The target is gas vesicle protein from Pseudomonas.

Target sequence: MQDHFLEGLISLVHNSPITFDITLTTPGGVIRGTLISTKEYFDRFAESFASAWPGEGGDVLRKSFNQWGDQRSVEGGFDAFVHLKNAHYLDGTGMFPVGPGVLWRGRVAEVSGYTLGQG

Starting antibody Fv, with heavy (HC) and light (LC) chains each numbered sequentially: VH: QVQLPESGPRLVKPSETLSLTCSVSGESISTEFRAWTWIRQHPGKGLEWIGNIDYFGKTYYSPSLKTRLTISIDTSKNQFYLRLNSATAADTAVYYCARMIFFELDESESISSAIVWGQGTTVTVSS VL: DIVMTQSPLSLPVTPGEPASISCRSSQSLLDFLNFYLLDWYLQKPGQSPQLLIYLGSFRSSGVPDRFSGSGSGTYFTLKISRVEAEDVGVYYCMQGTQFPLTFGQGTKVEIK

Backbone model:
């Protein structure tokens, strides 16, 4: 099922430095964060994931994830995912995880609704 | 550096609940791409993975234990917990907590590695 | 479940000589980034396990270069080029590709 406006926002963050705060309704729950490009997601992922590994392997992993993200960014339109930074799931008692939020990635096809801004 | 001391009763009676706490220091338990892990070692035996809780609160349990097993997290105390109901003598072991670096691409593809281990705590189940 | 099989289960060694431990998985451990998700751990007497090798071949911090990991597909090897007395203990391999996470049975390395 196609949503041209959401796809347009994803395309905009893919092709520019612009980001949006957004709240998504998904099967896993309501998630709020900042919409970012595929490249930004994997660059942030690579740093966060790779820096935890001891010894030389961290740099190799960082390069591998950076390359994987660059491949997805160049392929454009192949990315069936929406990417968030600073993401939190929301429920009636608050948000989790608590703190600055995490990276999140989900399928565009699984988004049943969205609100721009921090709702 | 990250440290993972385990704590809890060293003696548990049969049929009661085995409960352990892992206190995490040196890093927030909410740090992304982590899974907080319990692993045990029976006397004279090898290592057995028990289960994980990841940074989204999703749990993963060993199939042999999942009907009795609960792993939970308390972010305000920076701790995660093991509860194993209906303990038997077969649950006597050294229990380790561990920090895993964890990423799940989808249900069938993940990366897991136990980078940091606690010192272990011996739990004996006997009357 | 992925079954991990180590060989040998007991390995008496003479200091200064090489040692080799193998680990076989019941299916490929190759991940989507083309790394092999196989770790090696050493549990020294009276201690908790410690990571030696991750992703099949990378040494963890502080691990001497006499330790090396290699392998592909379903067959992996940990080598110690010159065994030292401090290398005694039980060595475990573990696969990290899917749950349940599974370990080999362990290889006890001890001085002859």
């Amino acid at each position: 099922m196609q949503d041209h406006f959401l796809e347009g926002l994803i395309s905009l963050v893919h092709n520019s430095p612009i980001t949006f705060d957004i709240t998504l309704t998904t099967p896993g729950g309501v998630i709020r964060g900042t919409l970012i490009s595929t490249k930004e997601y994997f660059d942030r992922f690579a740093e966060s994931f790779a820096s935890a590994w001891p010894g030389e392997g961290g740099d190799v992993l960082r390069k591998s994830f950076n390359q994987w993200g660059d491949q997805r960014s160049v392929e454009g339109g192949f990315d069936a995912f929406v990417h968030l930074k600073n993401a939190h799931y929301l429920d009636g008692t608050g948000m989790f995880p608590v703190g600055p939020g995490v990276l999140w990635r989900g399928r565009v096809a699984e988004v049943s609704g969205y609100t721009l801004g921090q709702g | 550096q990250v440290q993972l001391p385990e704590s809890g009763p060293r003696l548990v009676k049969p049929s009661e609940t085995l409960s352990l706490t892992c206190s995490v220091s040196g890093e927030s338990i909410s740090t992304e791409f982590r899974a907080w892990t319990w692993i045990r070692q029976h006397p004279g035996k090898g290592l057995e993975w028990i289960g994980n809780i990841d940074y989204f609160g999703k749990t993963y349990y060993s199939p042999s234990l999942k009907t009795r097993l609960t792993i939970s997290i308390d972010t305000s105390k920076n701790q995660f917990y093991l509860r194993l109901n209906s303990a038997t003598a077969a649950d006597t072991a050294v229990y380790y907590c561990a920090r895993m670096i964890f990423f799940e691409l989808d249900e069938s593809e993940s990366i897991s590695s136990a980078i940091v281990w606690g010192q272990g705590t011996t739990v004996t189940v006997s009357s | 479940d992925i079954v991990m099989t180590q060989s040998p289960l007991s390995l008496p060694v003479t200091p200064g000589e090489p040692a080799s431990i193998s680990c076989r998985s019941s299916q490929s451990l190759l991940d989507f980034l083309n790394f092999y998700l196989l770790d090696w751990y050493l549990q020294k007497p009276g201690q908790s396990p410690q990571l030696l090798i991750y992703l099949g071949s990378f040494r963890s911090s502080g691990v001497p270069d006499r330790f090396s990991g290699s392998g592909s597909g379903t067959y992996f090897t940990l080598k110690i080029s010159r065994v030292e007395a401090e290398d005694v203990g039980v060595y475990y391999c573990m696969q990290g590709t899917q749950f349940p996470l599974t370990f080999g049975q362990g290889t006890k390395v001890e001085i002859k």

All structures and binding outcomes here are computed predictions, not measurements.

The first trial puts valine in place of HC Phe33, glycine in place of LC Leu33 and tyrosine in place of LC Phe35. The combination is predicted to diminish binding. The valine still meets target Phe45, Ser48 and Phe49, but the glycine gives up target Phe65 and Trp68, and the tyrosine keeps target Val60 while losing Leu61 and Ser64. Thinner hydrophobic cover of this helix is a likely cause. The starting sequence remains the working design.

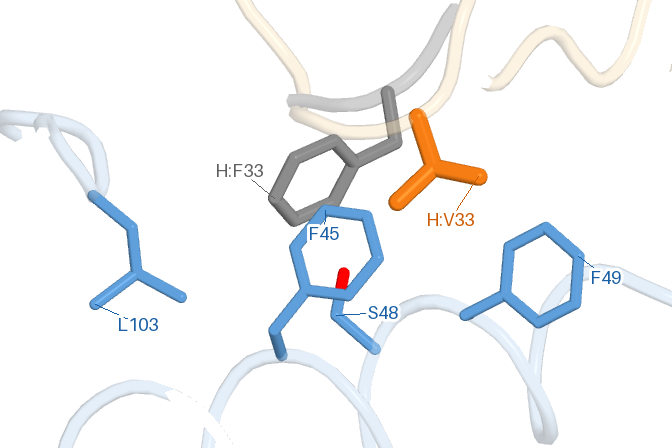
Valine in place of HC Phe33 beside target Phe45, Ser48 and Phe49, with the old side chain gray, the new one orange and target residues blue. Dashes in these pictures mark polar contacts in a single prediction; a bond that most other predictions lack is treated as absent in the text.

Arginine in place of HC Gly57 is predicted to boost binding. The glycine has no lasting contact, whereas the long arginine side chain lies against target Phe96, and neighboring HC Phe56 picks up target Pro97. Fuller coverage of this target loop probably accounts for the gain, and the arginine joins the working design.

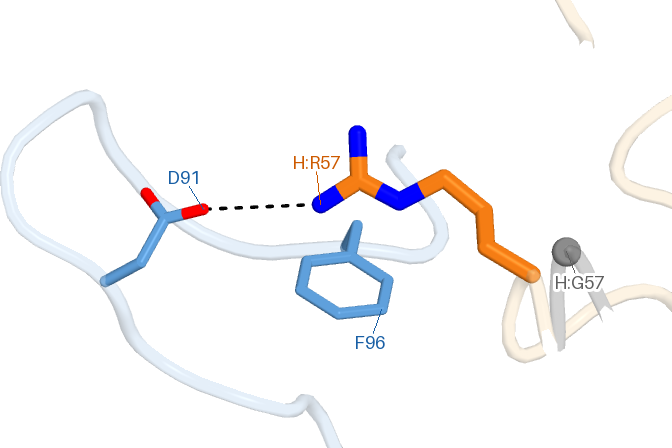
Arginine in place of HC Gly57, with target Asp91 and Phe96.

Next come glycine in place of HC Ser113, serine in place of HC Ala114 and methionine in place of HC Ile115. Predicted binding is essentially unchanged. Contact with target Trp53 passes from HC position 113 to 114, and the methionine lets go of target Pro54, while LC Phe58 gains target Glu56. Gains and losses appear to balance, and the replacements are not kept.

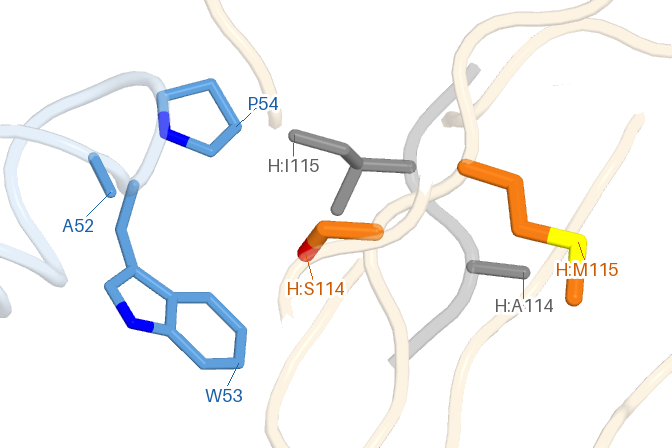
Methionine in place of HC Ile115 and serine in place of HC Ala114, near target Ala52, Trp53 and Pro54.

Tryptophan in place of HC Phe103, with aspartate in place of both HC Ser113 and HC Ile115, leaves predicted binding about level. The larger ring meets the same target residues, Phe45 and Phe49. HC Asp113 still rests on target Trp53, while HC Asp115 only grazes Pro54. The added bulk and charge find no new partners, and the working design stands.

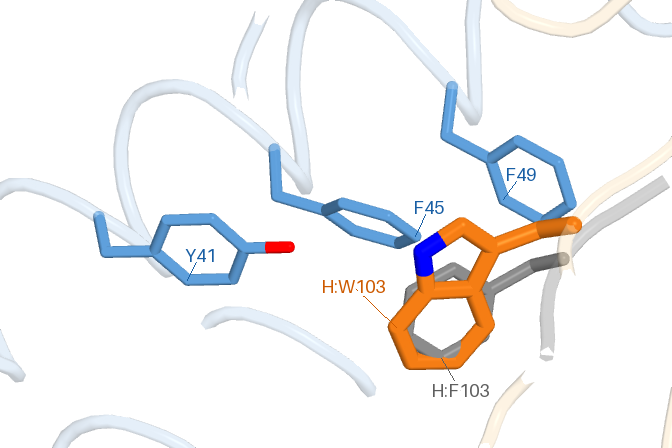
Tryptophan in place of HC Phe103, with target Tyr41, Phe45 and Phe49.

Asparagine in place of LC Tyr36 makes no appreciable difference to predicted binding. Neither side chain holds a stable contact with the target, which probably explains the tolerance. The tyrosine stays.

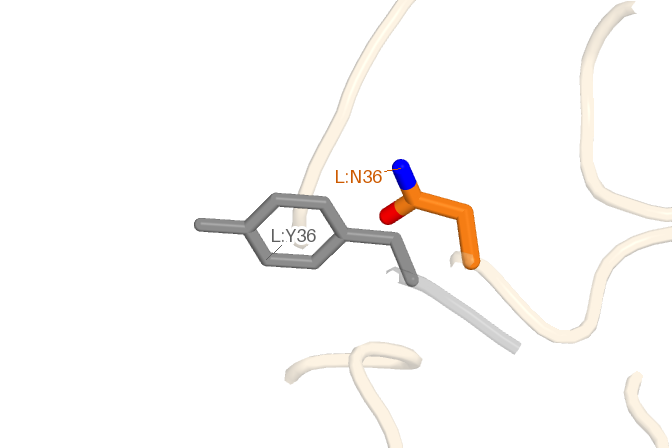
Asparagine in place of LC Tyr36, with no target residue near enough to draw.

Another trial combines glycine in place of HC Arg57, alanine in place of HC Phe103 and methionine in place of HC Ile115. Binding is predicted to hold steady. The glycine only brushes target Phe96, but HC Ile73 now touches that ring. The alanine retains target Phe45 and Phe49, and although the methionine loses Pro54, HC Leu105 gains target Phe45 and HC Ala114 gains Trp53. These additions may offset the missing arginine. The working design is unchanged.

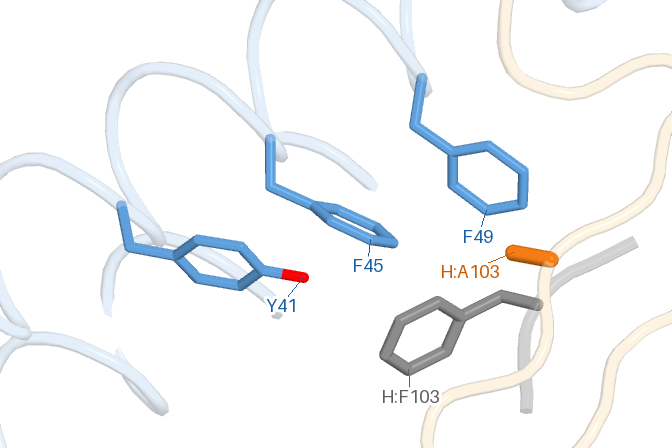
Alanine in place of HC Phe103, with target Tyr41, Phe45 and Phe49.

Glycine in place of both HC Phe103 and HC Ser113, together with aspartate in place of LC Ser60, is predicted to boost binding. The glycines themselves hardly touch the target, but HC Leu105 now reaches target Phe42 and Phe45, and HC Ala114 settles against Trp53. The aspartate sits more closely on target Pro54 than the serine does. Glycine's small size and flexibility may let the third HC loop present its other side chains better, though no single replacement can be credited. All three are carried forward.

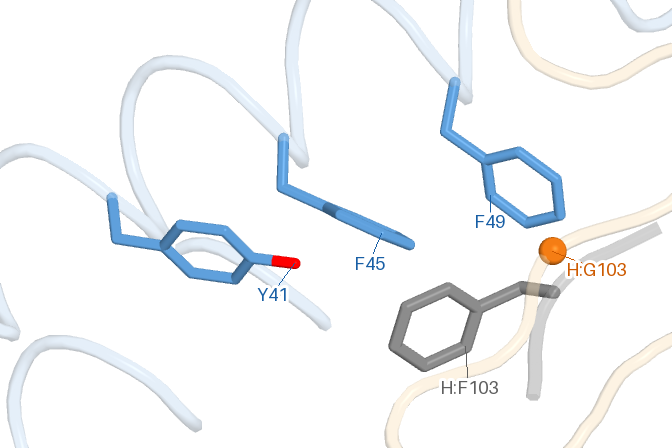
Glycine in place of HC Phe103, with target Tyr41, Phe45 and Phe49.

Tyrosine in place of HC Phe33, leucine in place of HC Ile111 and valine in place of HC Gly113 are together predicted to diminish binding sharply. The tyrosine keeps the old partners, and the valine adds contact with target Trp53. However, where the isoleucine spans target Phe49, Trp53 and Phe65, the leucine reaches only Phe49, and HC Leu105 loses target Phe42, Phe45 and Trp68. The loop's fit seems to depend on shape as well as hydrophobicity. The set is discarded.

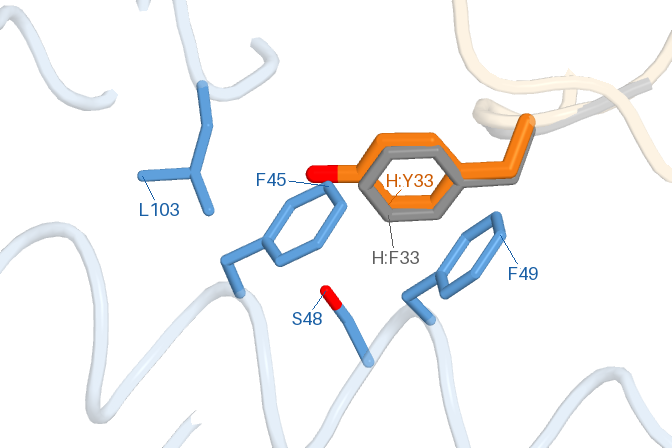
Tyrosine in place of HC Phe33, with target Phe45, Ser48 and Phe49.

The next trial introduces tyrosine in place of HC Asp106, proline in place of HC Ser112 and lysine in place of LC Leu33. The prediction is a boost in binding. The tyrosine trades a salt bridge with target Arg107 for packing against Phe81 and Arg107 and a hydrogen bond to Glu110, a mixed patch suited to a ring bearing a hydroxyl. The lysine, with its long aliphatic stem, keeps target Phe65 and Trp68 and adds Ser64. Proline, like serine, only skims target Trp53 and may stiffen the loop. Their contributions cannot be separated, and all enter the working design.

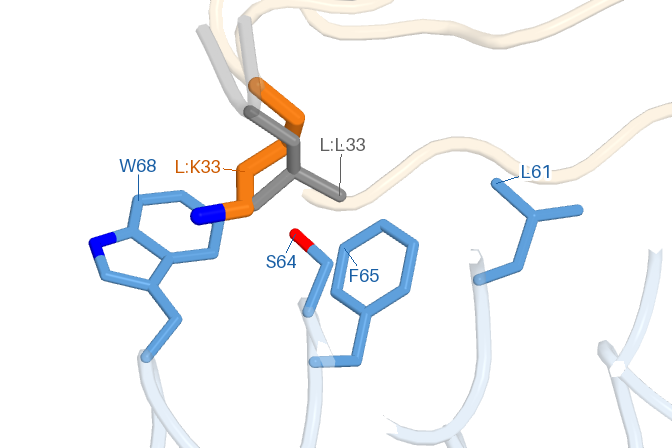
Lysine in place of LC Leu33, with target Leu61, Ser64, Phe65 and Trp68.

Tyrosine in place of both HC Glu32 and HC Phe102, plus arginine in place of HC Ile111, is predicted to diminish binding greatly. The complex cannot be modelled reliably, so the new contacts are unknown. In the working design, the glutamate hydrogen-bonds to the backbone of target Leu103, and the isoleucine lies among aromatic rings. Losing that bond or burying a charge could each be costly. None of the replacements is kept.

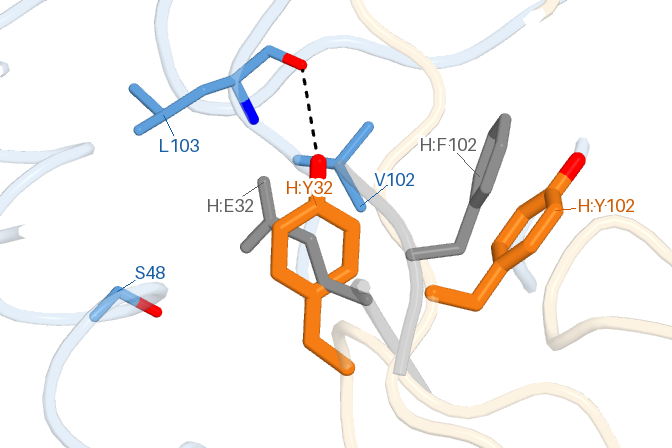
Tyrosine in place of HC Glu32 and HC Phe102, with target Ser48, Val102 and Leu103.

With leucine in place of LC Phe35, predicted binding stays much the same. The leucine holds target Leu61 but gives up Val60 and Ser64, suggesting that hydrophobic contact with Leu61 is sufficient here. The working design retains phenylalanine.

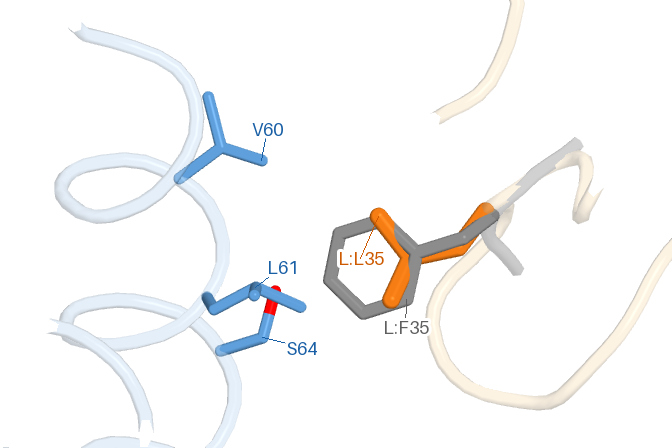
Leucine in place of LC Phe35, with target Val60, Leu61 and Ser64.

Methionine goes in place of both HC Arg57 and HC Ile101, and serine in place of LC Phe58. This is predicted to diminish binding substantially. HC Met57 still touches target Phe96 but cannot form the salt bridge to Asp91 that the arginine makes in the current working design. HC Met101 keeps target Ala52 and Trp53. The serine scarcely reaches the stretch of target Glu56, Gly57 and Val60 that the ring covers, and LC Lys33 leaves target Phe65 and Trp68. Lost charge pairing and lost packing may both matter, and the set is dropped.

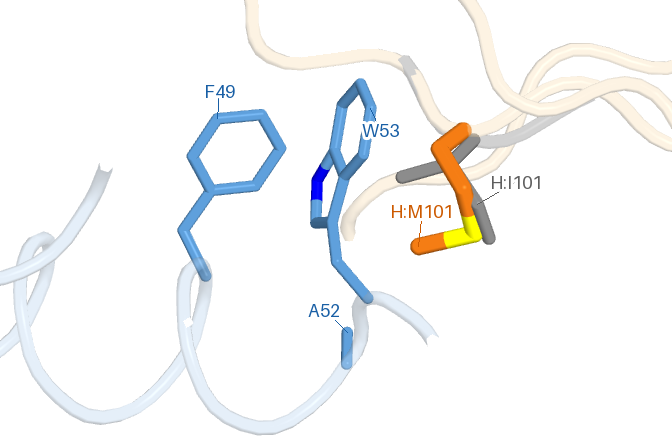
Methionine in place of HC Ile101, with target Phe49, Ala52 and Trp53.

Valine in place of HC Glu32, tryptophan in place of HC Tyr106 and phenylalanine in place of HC Ala114 are predicted to diminish binding severely. The valine keeps target Val102 but loses the hydrogen bond to the Leu103 backbone. The tryptophan keeps target Phe81 but loses Arg107 and the bond to Glu110. The phenylalanine reaches only the alanine's partners, target Trp53 and Pro54. Extra hydrophobic surface apparently does not repay the lost polar contacts, so the working design stays.

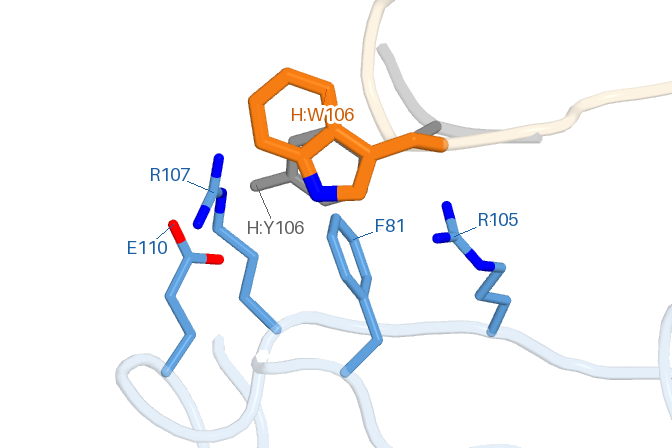
Tryptophan in place of HC Tyr106, with target Phe81, Arg107 and Glu110.

Serine in place of HC Glu32 is tried alongside tryptophan in place of HC Phe56 and leucine in place of LC Phe35. Binding is predicted to diminish. The short serine forfeits the bond to target Leu103, while the tryptophan keeps the old contacts and adds target Ala87. Since the leucine alone is neutral, suspicion falls on the HC replacements, with the missing hydrogen bond a plausible cause. Nothing is carried forward.

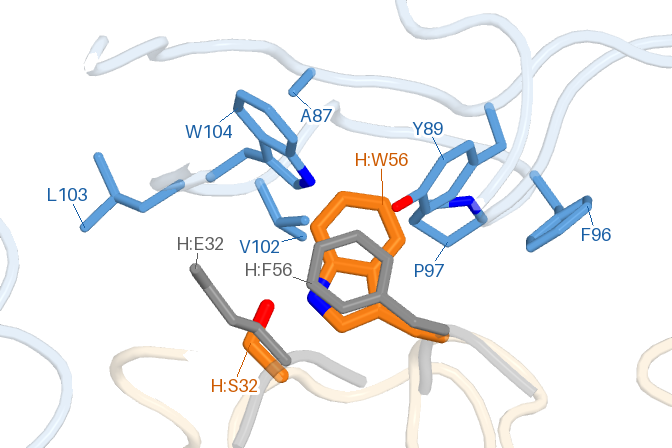
Tryptophan in place of HC Phe56 and serine in place of HC Glu32, with target Tyr89, Pro97, Val102, Leu103 and Trp104.

Leucine in place of HC Ile101, tryptophan in place of HC Tyr106 and tyrosine in place of LC Phe32 are jointly predicted to diminish binding. The leucine and the new tyrosine preserve their predecessors' contacts. The tryptophan, however, leaves target Phe81, Arg107 and Glu110 for Phe42 and Trp68, while HC Leu105 loses target Phe42 and LC Lys33 loses Phe65 and Trp68. The large ring may be displacing its neighbors. These replacements are set aside.

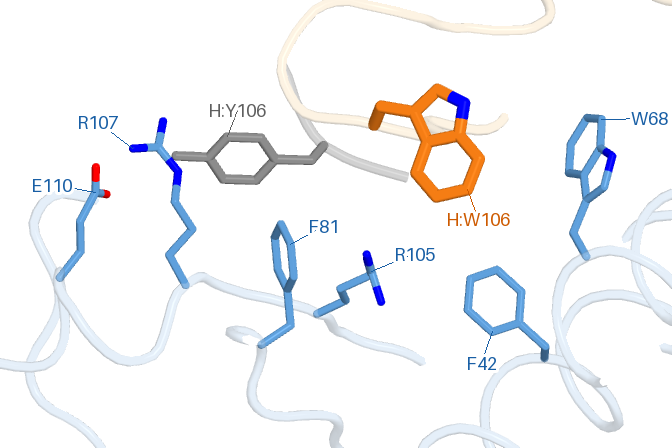
Tryptophan in place of HC Tyr106, with target Phe42, Trp68, Phe81, Arg107 and Glu110.

The best design overall carries HC Arg57, Gly103, Tyr106, Pro112 and Gly113, with LC Lys33 and Asp60. Together these are predicted to boost binding greatly over the start, and the interface is modelled with confidence.

Final sequence: VH: QVQLPESGPRLVKPSETLSLTCSVSGESISTEFRAWTWIRQHPGKGLEWIGNIDYFRKTYYSPSLKTRLTISIDTSKNQFYLRLNSATAADTAVYYCARMIFGELYESESIPGAIVWGQGTTVTVSS VL: DIVMTQSPLSLPVTPGEPASISCRSSQSLLDFKNFYLLDWYLQKPGQSPQLLIYLGSFRDSGVPDRFSGSGSGTYFTLKISRVEAEDVGVYYCMQGTQFPLTFGQGTKVEIK

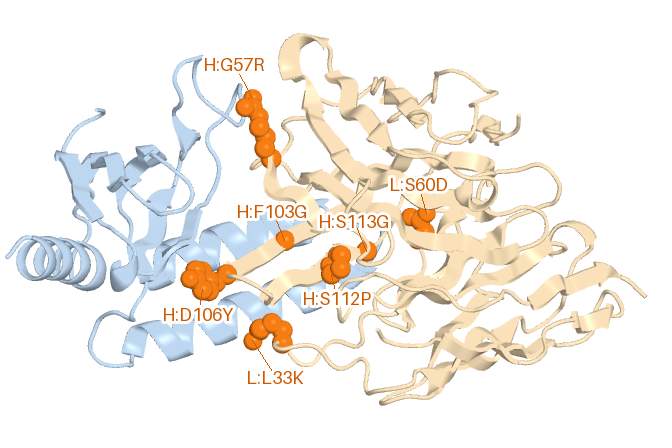
The final complex, with the target pale blue, the binder pale orange and side chains that differ from the start as orange spheres.

The predictions favor a binder that covers the target's aromatic, largely helical face with well-fitted hydrophobic groups. HC Phe33, Ile101, Leu105, Ile111 and Ala114 do this across target Phe42, Phe45, Phe49, Trp53 and Phe65, apparently helped by small residues at HC positions 103 and 113. LC Phe32, Lys33, Leu55 and Phe58, with phenylalanine or leucine at LC position 35, extend the cover from target Glu56 to Trp68. LC Tyr54 adds hydrogen bonds to the backbone of target Pro54 and Gly57, and the rings of HC Tyr55 and Phe56 serve another patch around target Val102.

The favored polar contacts are specific: glutamate at HC position 32 for the target Leu103 backbone, arginine at HC position 57 for target Asp91 beside Phe96, and tyrosine at HC position 106 for target Glu110 beside Phe81 and Arg107. The predictions argue against surrendering these bonds, putting tryptophan at HC position 106, reshaping or charging HC Ile111, and shrinking LC positions 33 or 58, although each of these warnings rests on replacements made in combination.